Interviewer: How can a nanobody grip a surface where greasy side chains sit among charged ones, which are costly to bury without a partner? That is the problem at this largely helical site on EthD, an ethyl tert-butyl ether degradation protein from Actinomycetes.

The target sequence is: MIATDTTGSTDRTDRTDRTDPSDPAAAPARFIVLWERPTDPEAFERHYRDVHIPLAGKIPGLRSYAICDNPLPVRGEPYFRVAELRWDTMDDLRVGIASPEGDATAKDVEELQRYAECRSFVLGPFEELLEGLRG

The starting nanobody, numbered sequentially along its chain, is: QVQLVETGGGLVQAGGSLRLSCATSGFTSSDNVMGWYRQAPGKERELVASILKGGSTNYADSVKGRFTISRDNAKNTISLEMNSLKPDDTAVYYCNIRDLFNPSDSNWGQGTQVTVSS

The two are predicted to dock like this:
């Protein structure tokens, strides 16, 4: 009886519902912002903390908003701050960015740009180039 | 040259319905947002509804459940079905298309007046 031995020869059916980690639509999406040193760091920080972070925190679907201050330069121009905003998928990022809360946050970047230049980009899935690495 | 043409505005009694349409041409961004904004006298322009190329939507809280945005990518048109209209919905309604990641690169129609009488 082929149908009666499904528990012994097949893994649990709940594993077939899992999203393929290599599927670009299932991979986390990240919005990265690179801030140059502000002309008035105290004013920049006050606005960032008191206005910008609370606005961005309202963006739908946002899972994480993290910063790294004064990243160590290896090559190229130094930066003051790297910010990463993360969603579960690229489509979730698109919905969040297109929302009224996303628009308000994007508009508020113009206020911060009175003090500092920034560059930004969106990251989708990473391609693993070396199979078998530990760690 | 990007062009947006709104139609469907007019005068309607409170509780009534209207359907706005917007035809677009000349916009080429692959990741774009289309939407309806409105501006009442003395107020700032506010988002009413937006729709992504993939069909996901956002609505202002004030219109949720009453307004429905839809999009036809083949015809480059969007529509706004407005039901249960209130006097507070009175405004000029603007169609908009923009790049998803560059919202300051927005393109606007000329607007269509919606007036809701009590």
């Amino acid at each position: 009886m082929i149908a009666t031995d499904t528990t012994g020869s097949t893994d649990r059916t709940d594993r077939t519902d899992r999203t393929d980690p290599s599927d670009p639509a299932a991979a986390p999406a990240r919005f990265i912002v690179l801030w140059e040193r502000p002309t008035d760091p105290e004013a920049f920080e006050r606005h960032y903390r008191d206005v910008h972070i609370p606005l961005a925190g309202k963006i739908p679907g946002l899972r994480s908003y993290a910063i790294c201050d004064n990243p160590l330069p290896v090559r190229g121009e130094p930066y003051f701050r790297v910010a990463e905003l993360r969603w579960d998928t690229m489509d979730d990022l698109r919905v969040g960015i297109a929302s009224p809360e996303g628009d308000a946050t994007a508009k508020d970047v113009e206020e911060l740009q009175r003090y500092a230049e920034c560059r930004s980009f969106v990251l989708g899935p990473f391609e693993e180039l070396l199979e078998g690495l530990r760690g | 040259q990007v062009q947006l043409v709104e139609t469907g505005g007019g005068l309607v009694q409170a509780g009534g319905s209207l359907r706005l349409s917007c035809a677009t041409s000349g916009f080429t961004s692959s990741d774009n947002v289309m939407g309806w904004y409105r501006q009442a006298p003395g107020k700032e322009r506010e988002l009413v509804a937006s729709i992504l190329k993939g069909g996901s939507t956002n609505y202002a809280d004030s219109v949720k459940g009453r307004f429905t945005i839809s999009r036809d990518n083949a015809k480059n048109t969007i529509s706004l079905e407005m039901n249960s209209l209130k006097p507070d919905d009175t405004a000029v309604y603007y169609c908009n298309i923009r790049d998803l990641f560059n919202p300051s690169d927005s393109n606007w129609g000329q607007g269509t007046q919606v007036t809701v009488s009590s």

Designer: Every structure and outcome here is a model's prediction, untested by experiment. At the start, the binder's Asp31 and Arg98 form salt bridges with target Arg94 and Asp103, while its Leu52, Leu100 and Phe101 supply nonpolar contacts.

Interviewer: What happens to binding with Asp31Val, in CDR1?

Designer: It is predicted to go down. Aspartate pairs with target Arg94, whereas the valine candidate cannot be placed with confidence. Valine probably gives up that pairing without the reach to replace it.

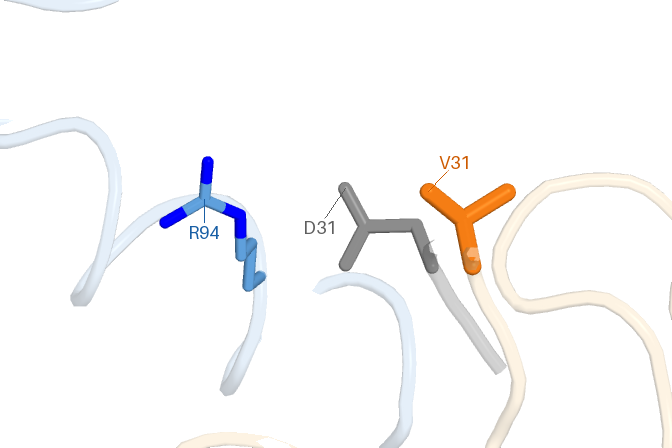
Asp31Val beside target Arg94, with the old side chain gray, the new one orange and target residues blue. These views use one predicted model apiece and draw its polar contacts as dashes; the discussion ignores those that don't recur across predictions.

Interviewer: Would Asn58Tyr/Pro103Phe count as affinity-maturing?

Designer: No, predicted affinity stays about flat. In CDR2, tyrosine meets target Ser99 and Pro100, as asparagine does. In CDR3, phenylalanine reaches target Ile97 and Ala106, where proline has no lasting contact. Binder Arg98 loses its salt bridge, perhaps offsetting that gain.

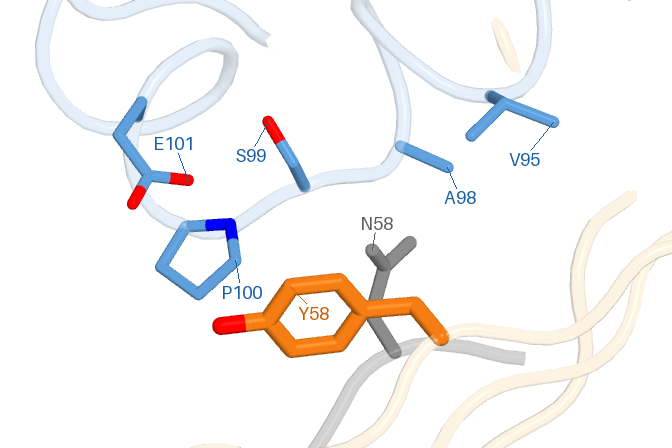
Asn58Tyr with target Val95, Ala98, Ser99, Pro100 and Glu101.

Interviewer: Judge Leu52Ile/Phe101Gln: does binding drop?

Designer: Yes, sharply, in the prediction. Leu52 in CDR2 lies against target Arg94 and Val95, and Phe101 in CDR3 against target Leu93 and Val122. The candidate has no reliable placement. Altered branching or the swap of an aromatic ring for a polar amide could be responsible.

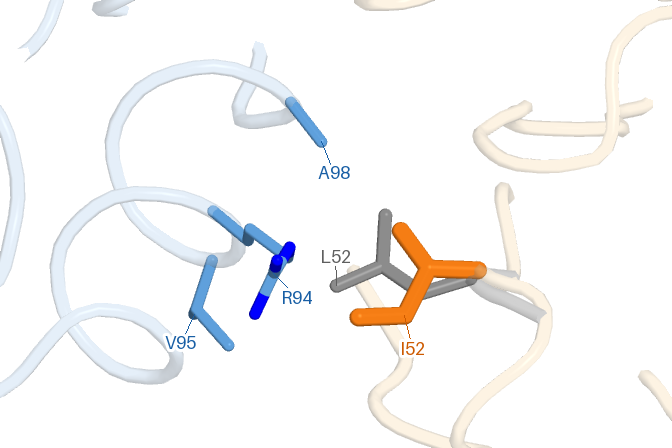
Leu52Ile, overlaid on the earlier pose, with target Arg94, Val95 and Ala98.

Interviewer: Which direction does binding move with Leu100Ile/Pro103Gln, both in CDR3?

Designer: Hardly anywhere, as modelled. Leucine touches target Arg94, Ile97 and Ala98, while isoleucine keeps only Arg94. Glutamine adds just a graze of target Ile97, Asp103 and Ala106.

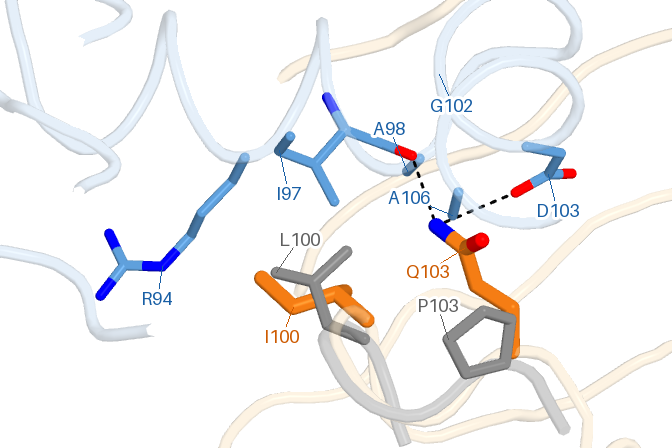
Leu100Ile/Pro103Gln with target Arg94, Ile97, Ala98, Asp103 and Ala106.

Interviewer: What happens with Asn58Glu/Leu100Ile?

Designer: Predicted binding stays roughly put. Glutamate loses target Ser99 and only brushes Pro100. This time isoleucine retains leucine's partners, and binder Arg98 gains a hydrogen bond to the backbone of target Ala98. Position 100 seems to tolerate either isomer. The starting design remains the running best.

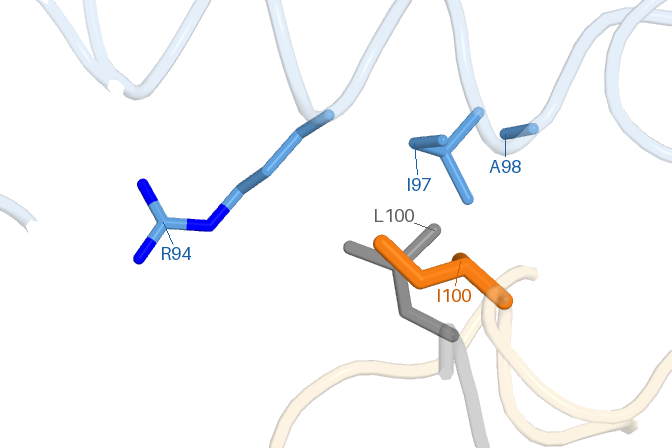
Leu100Ile with target Arg94, Ile97 and Ala98.

Interviewer: Would Pro103Ile be an affinity-maturing change?

Designer: Yes, it is predicted to mature affinity, and it becomes the running best. Neither residue holds a steady target contact. Elsewhere, binder Glu44 gains a salt bridge with target Lys107, but binder Asp61 nears the like-charged target Glu101. Binder Arg98 loses its bridge, and binder Val33 and Leu100 leave target Ala98. These mixed changes don't explain the gain.

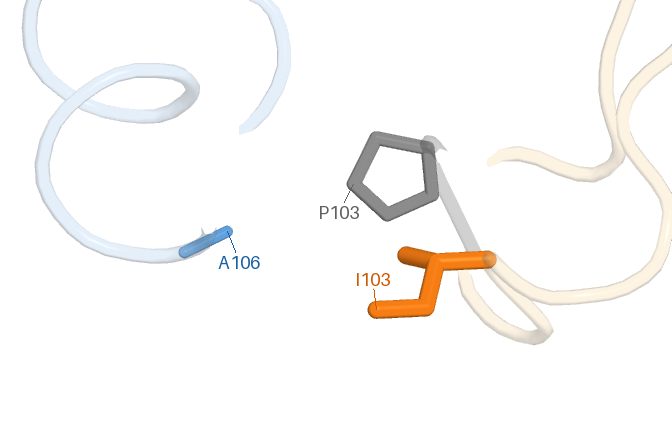
Pro103Ile near target Ala106.

Interviewer: Judge Asp31Phe/Ser106Gln: does binding drop?

Designer: No, computed binding climbs, and both mutations join the running best. Phenylalanine trades aspartate's salt bridge for contact with target Met90, Leu93, Arg94 and Val122, a largely greasy patch that should suit a ring. Position 106 in CDR3 has no stable contact either way. The pose shifts: the binder's Arg98 regains its bridge, its Leu52 reaches target Ala98 and its Lys53 meets target Arg94, while its Glu44, Leu47 and Ser50 lose interactions. Phenylalanine is the likelier contributor, though this pair cannot prove it.

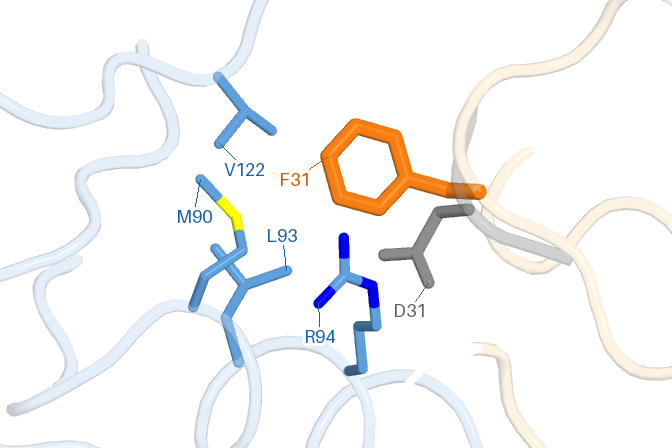
Asp31Phe with target Met90, Leu93, Arg94 and Val122, the old binder overlaid on the new pose.

Interviewer: Which direction does binding move with Ser30Asp, in CDR1?

Designer: Steeply downward, the model says. Neither serine nor aspartate steadily touches the target, and binder Leu100 even gains contact with target Ile97. The contacts leave this drop unexplained.

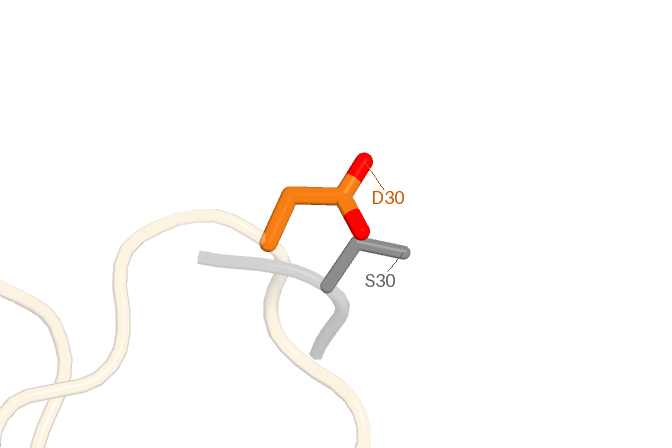
Ser30Asp, the old binder overlaid on the new pose, with no target residue close enough to draw.

Interviewer: What happens with Ser30Asp/Val33Leu?

Designer: Predicted binding goes up, making this pair part of the running best. Aspartate now grazes target Arg94, which binder Leu100 picks up and binder Phe31 releases. Position 33, also in CDR1, has no firm contact before or after. Since Ser30Asp alone fares badly, leucine makes the difference in this setting, perhaps by adjusting the loop. Its effect without aspartate is unknown.

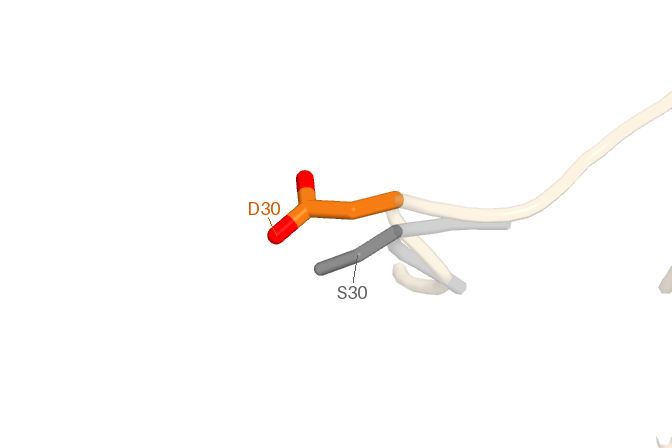
Ser30Asp, with no target residue near enough to show.

Interviewer: Would Asp30Val/Phe31Leu mature affinity?

Designer: No, it badly erodes predicted affinity. Valine loses the light touch on target Arg94. Leucine keeps target Val122 but gives up Met90 and Leu93, and binder Ile103 loses a contact it has by now made with target Asp103. Leucine may be too small for the patch, though either mutation could contribute.

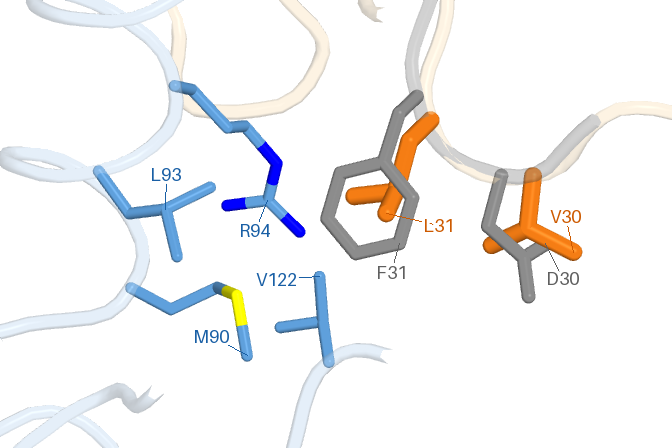
Asp30Val/Phe31Leu with target Met90, Leu93, Arg94 and Val122.

Interviewer: Judge Leu52Gly: does binding drop?

Designer: Yes, it is expected to drop. Leucine covers target Arg94, Val95 and Ala98, whereas glycine merely skims Asp91 and Val95. The binder shifts, bringing its Leu33 and Leu47 onto the target, but its Phe31 leaves target Leu93 and Val122, and its Lys53 leaves Arg94. Leucine's bulk apparently helps seat the whole interface.

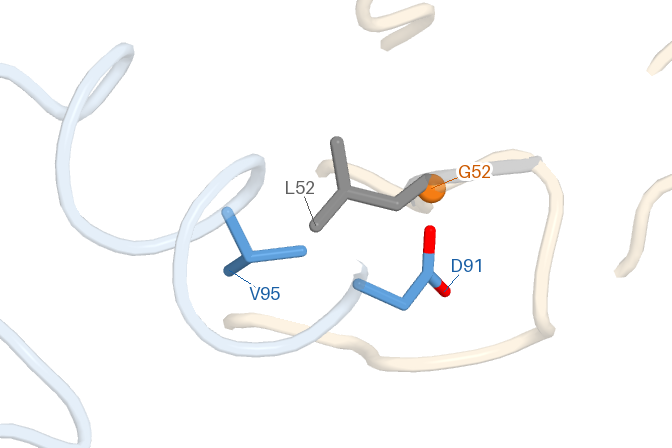
Leu52Gly with target Asp91 and Val95, the old binder overlaid on the new pose.

Interviewer: Which direction does binding move with Phe31Thr?

Designer: Far downward, by prediction. Small, polar threonine holds none of the ring's contacts with target Met90, Leu93 and Val122. The pose moves, and the binder's Lys53 and Ile103 lose contacts, while its Leu33, Asn58 and Phe101 gain some. As a lone mutation, this is the clearest sign that the ring matters.

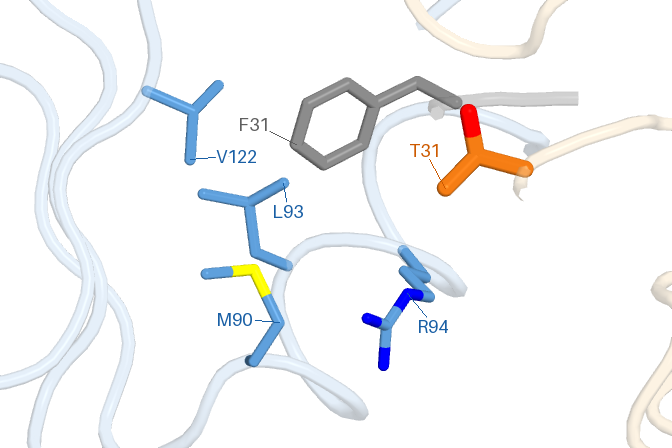
Phe31Thr with target Met90, Leu93, Arg94 and Val122.

Interviewer: What happens with Arg98Gly, in CDR3?

Designer: Modelled binding falls a long way. Glycine removes the salt bridge to target Asp103, and no dependable pose emerges. Earlier candidates lose that bridge without an overall penalty, so arginine may also support the loop's shape, which flexible glycine would loosen.

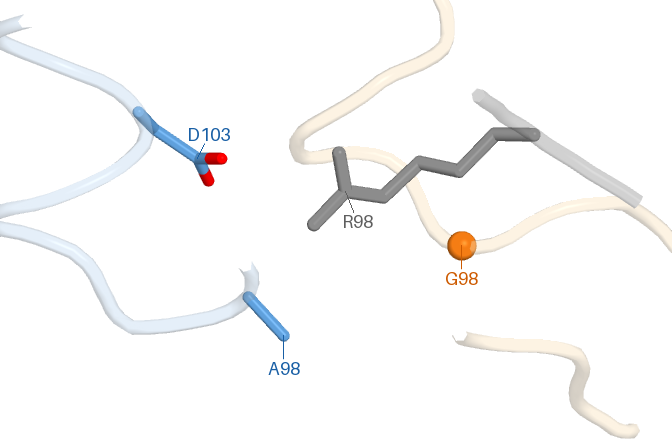
Arg98Gly, overlaid on the earlier pose, with target Ala98 and Asp103.

Interviewer: Would Leu52Tyr/Leu100Asp be affinity-maturing?

Designer: No, predicted affinity erodes severely. Both leucines rest against target Arg94 and Ala98, with Leu52 also on Val95 and Leu100 on Ile97. The candidate's position becomes uncertain. Tyrosine may crowd the helix, or aspartate may bury a charge against nonpolar groups, but their effects cannot be separated.

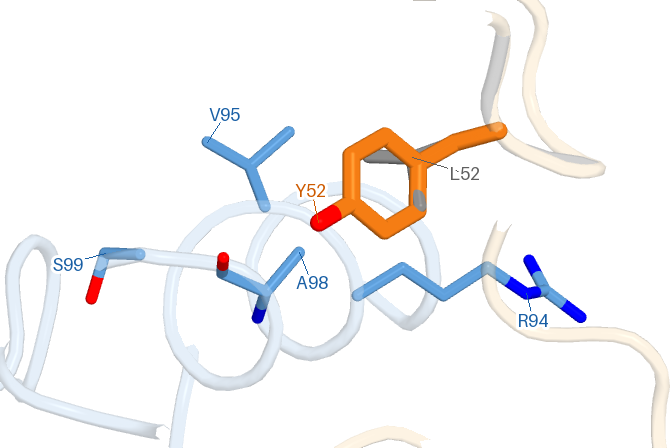
Leu52Tyr, overlaid on the earlier pose, with target Arg94, Val95, Ala98 and Ser99.

Interviewer: Judge Ser56Trp/Phe101Leu: does binding drop?

Designer: Yes, heavily, as computed. In CDR2, serine only brushes target Val95, while tryptophan spreads over Val95, Ala98 and Ser99. At position 101, leucine keeps target Val122 but loses Ile97 and the target's own Phe31. The pose shifts, and the binder's Phe31 leaves target Val122 for Arg94, while its Lys53 and Ile103 lose contacts. The missing ring or the added bulk could each be the cause.

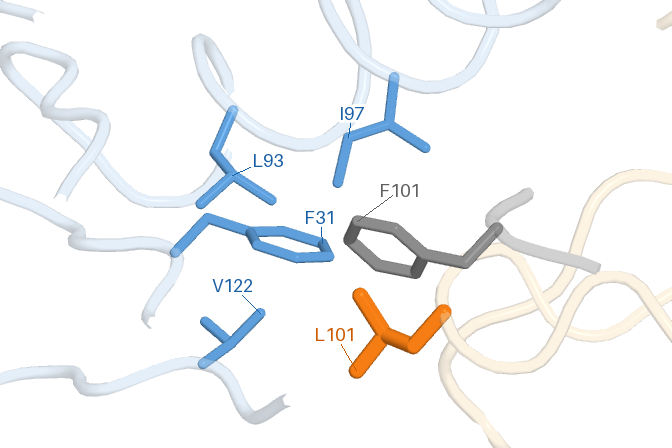
Phe101Leu with target Phe31, Leu93, Ile97 and Val122.

Interviewer: Which design is best overall?

Designer: The one carrying Ser30Asp/Asp31Phe/Val33Leu/Pro103Ile/Ser106Gln. It is predicted to bind far better than the start, with a confidently modelled interface.

Its sequence is: QVQLVETGGGLVQAGGSLRLSCATSGFTSDFNLMGWYRQAPGKERELVASILKGGSTNYADSVKGRFTISRDNAKNTISLEMNSLKPDDTAVYYCNIRDLFNISDQNWGQGTQVTVSS

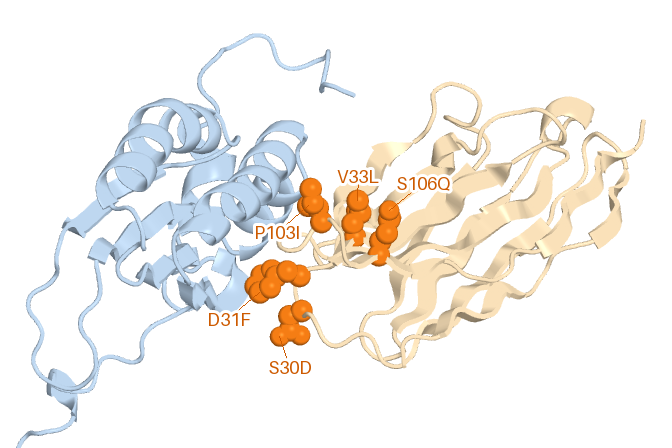
The final complex, with the target pale blue, the binder pale orange and side chains that differ from the start as orange spheres.

Interviewer: So what does this target want from a binder?

Designer: The predictions favor aromatic rings at binder positions 31 and 101, the first over target Met90, Leu93 and Val122, the second over target Phe31, Ile97 and Val122. They favor mid-sized aliphatic side chains along the helix, with binder Leu52 and Leu100 flanking target Arg94 and Ala98. Binder Arg98 supplies the positive partner for target Asp103, binder Lys53 lies against target Arg94, and binder Ile103 rests on target Asp103 and Lys107.

They argue against shrinking the binder's Phe31, placing glycine at 52 or 98, or using Asp30 without Leu33. Less certainly, because those mutations come in pairs, they discourage a charge at binder position 100 and losing the ring at 101.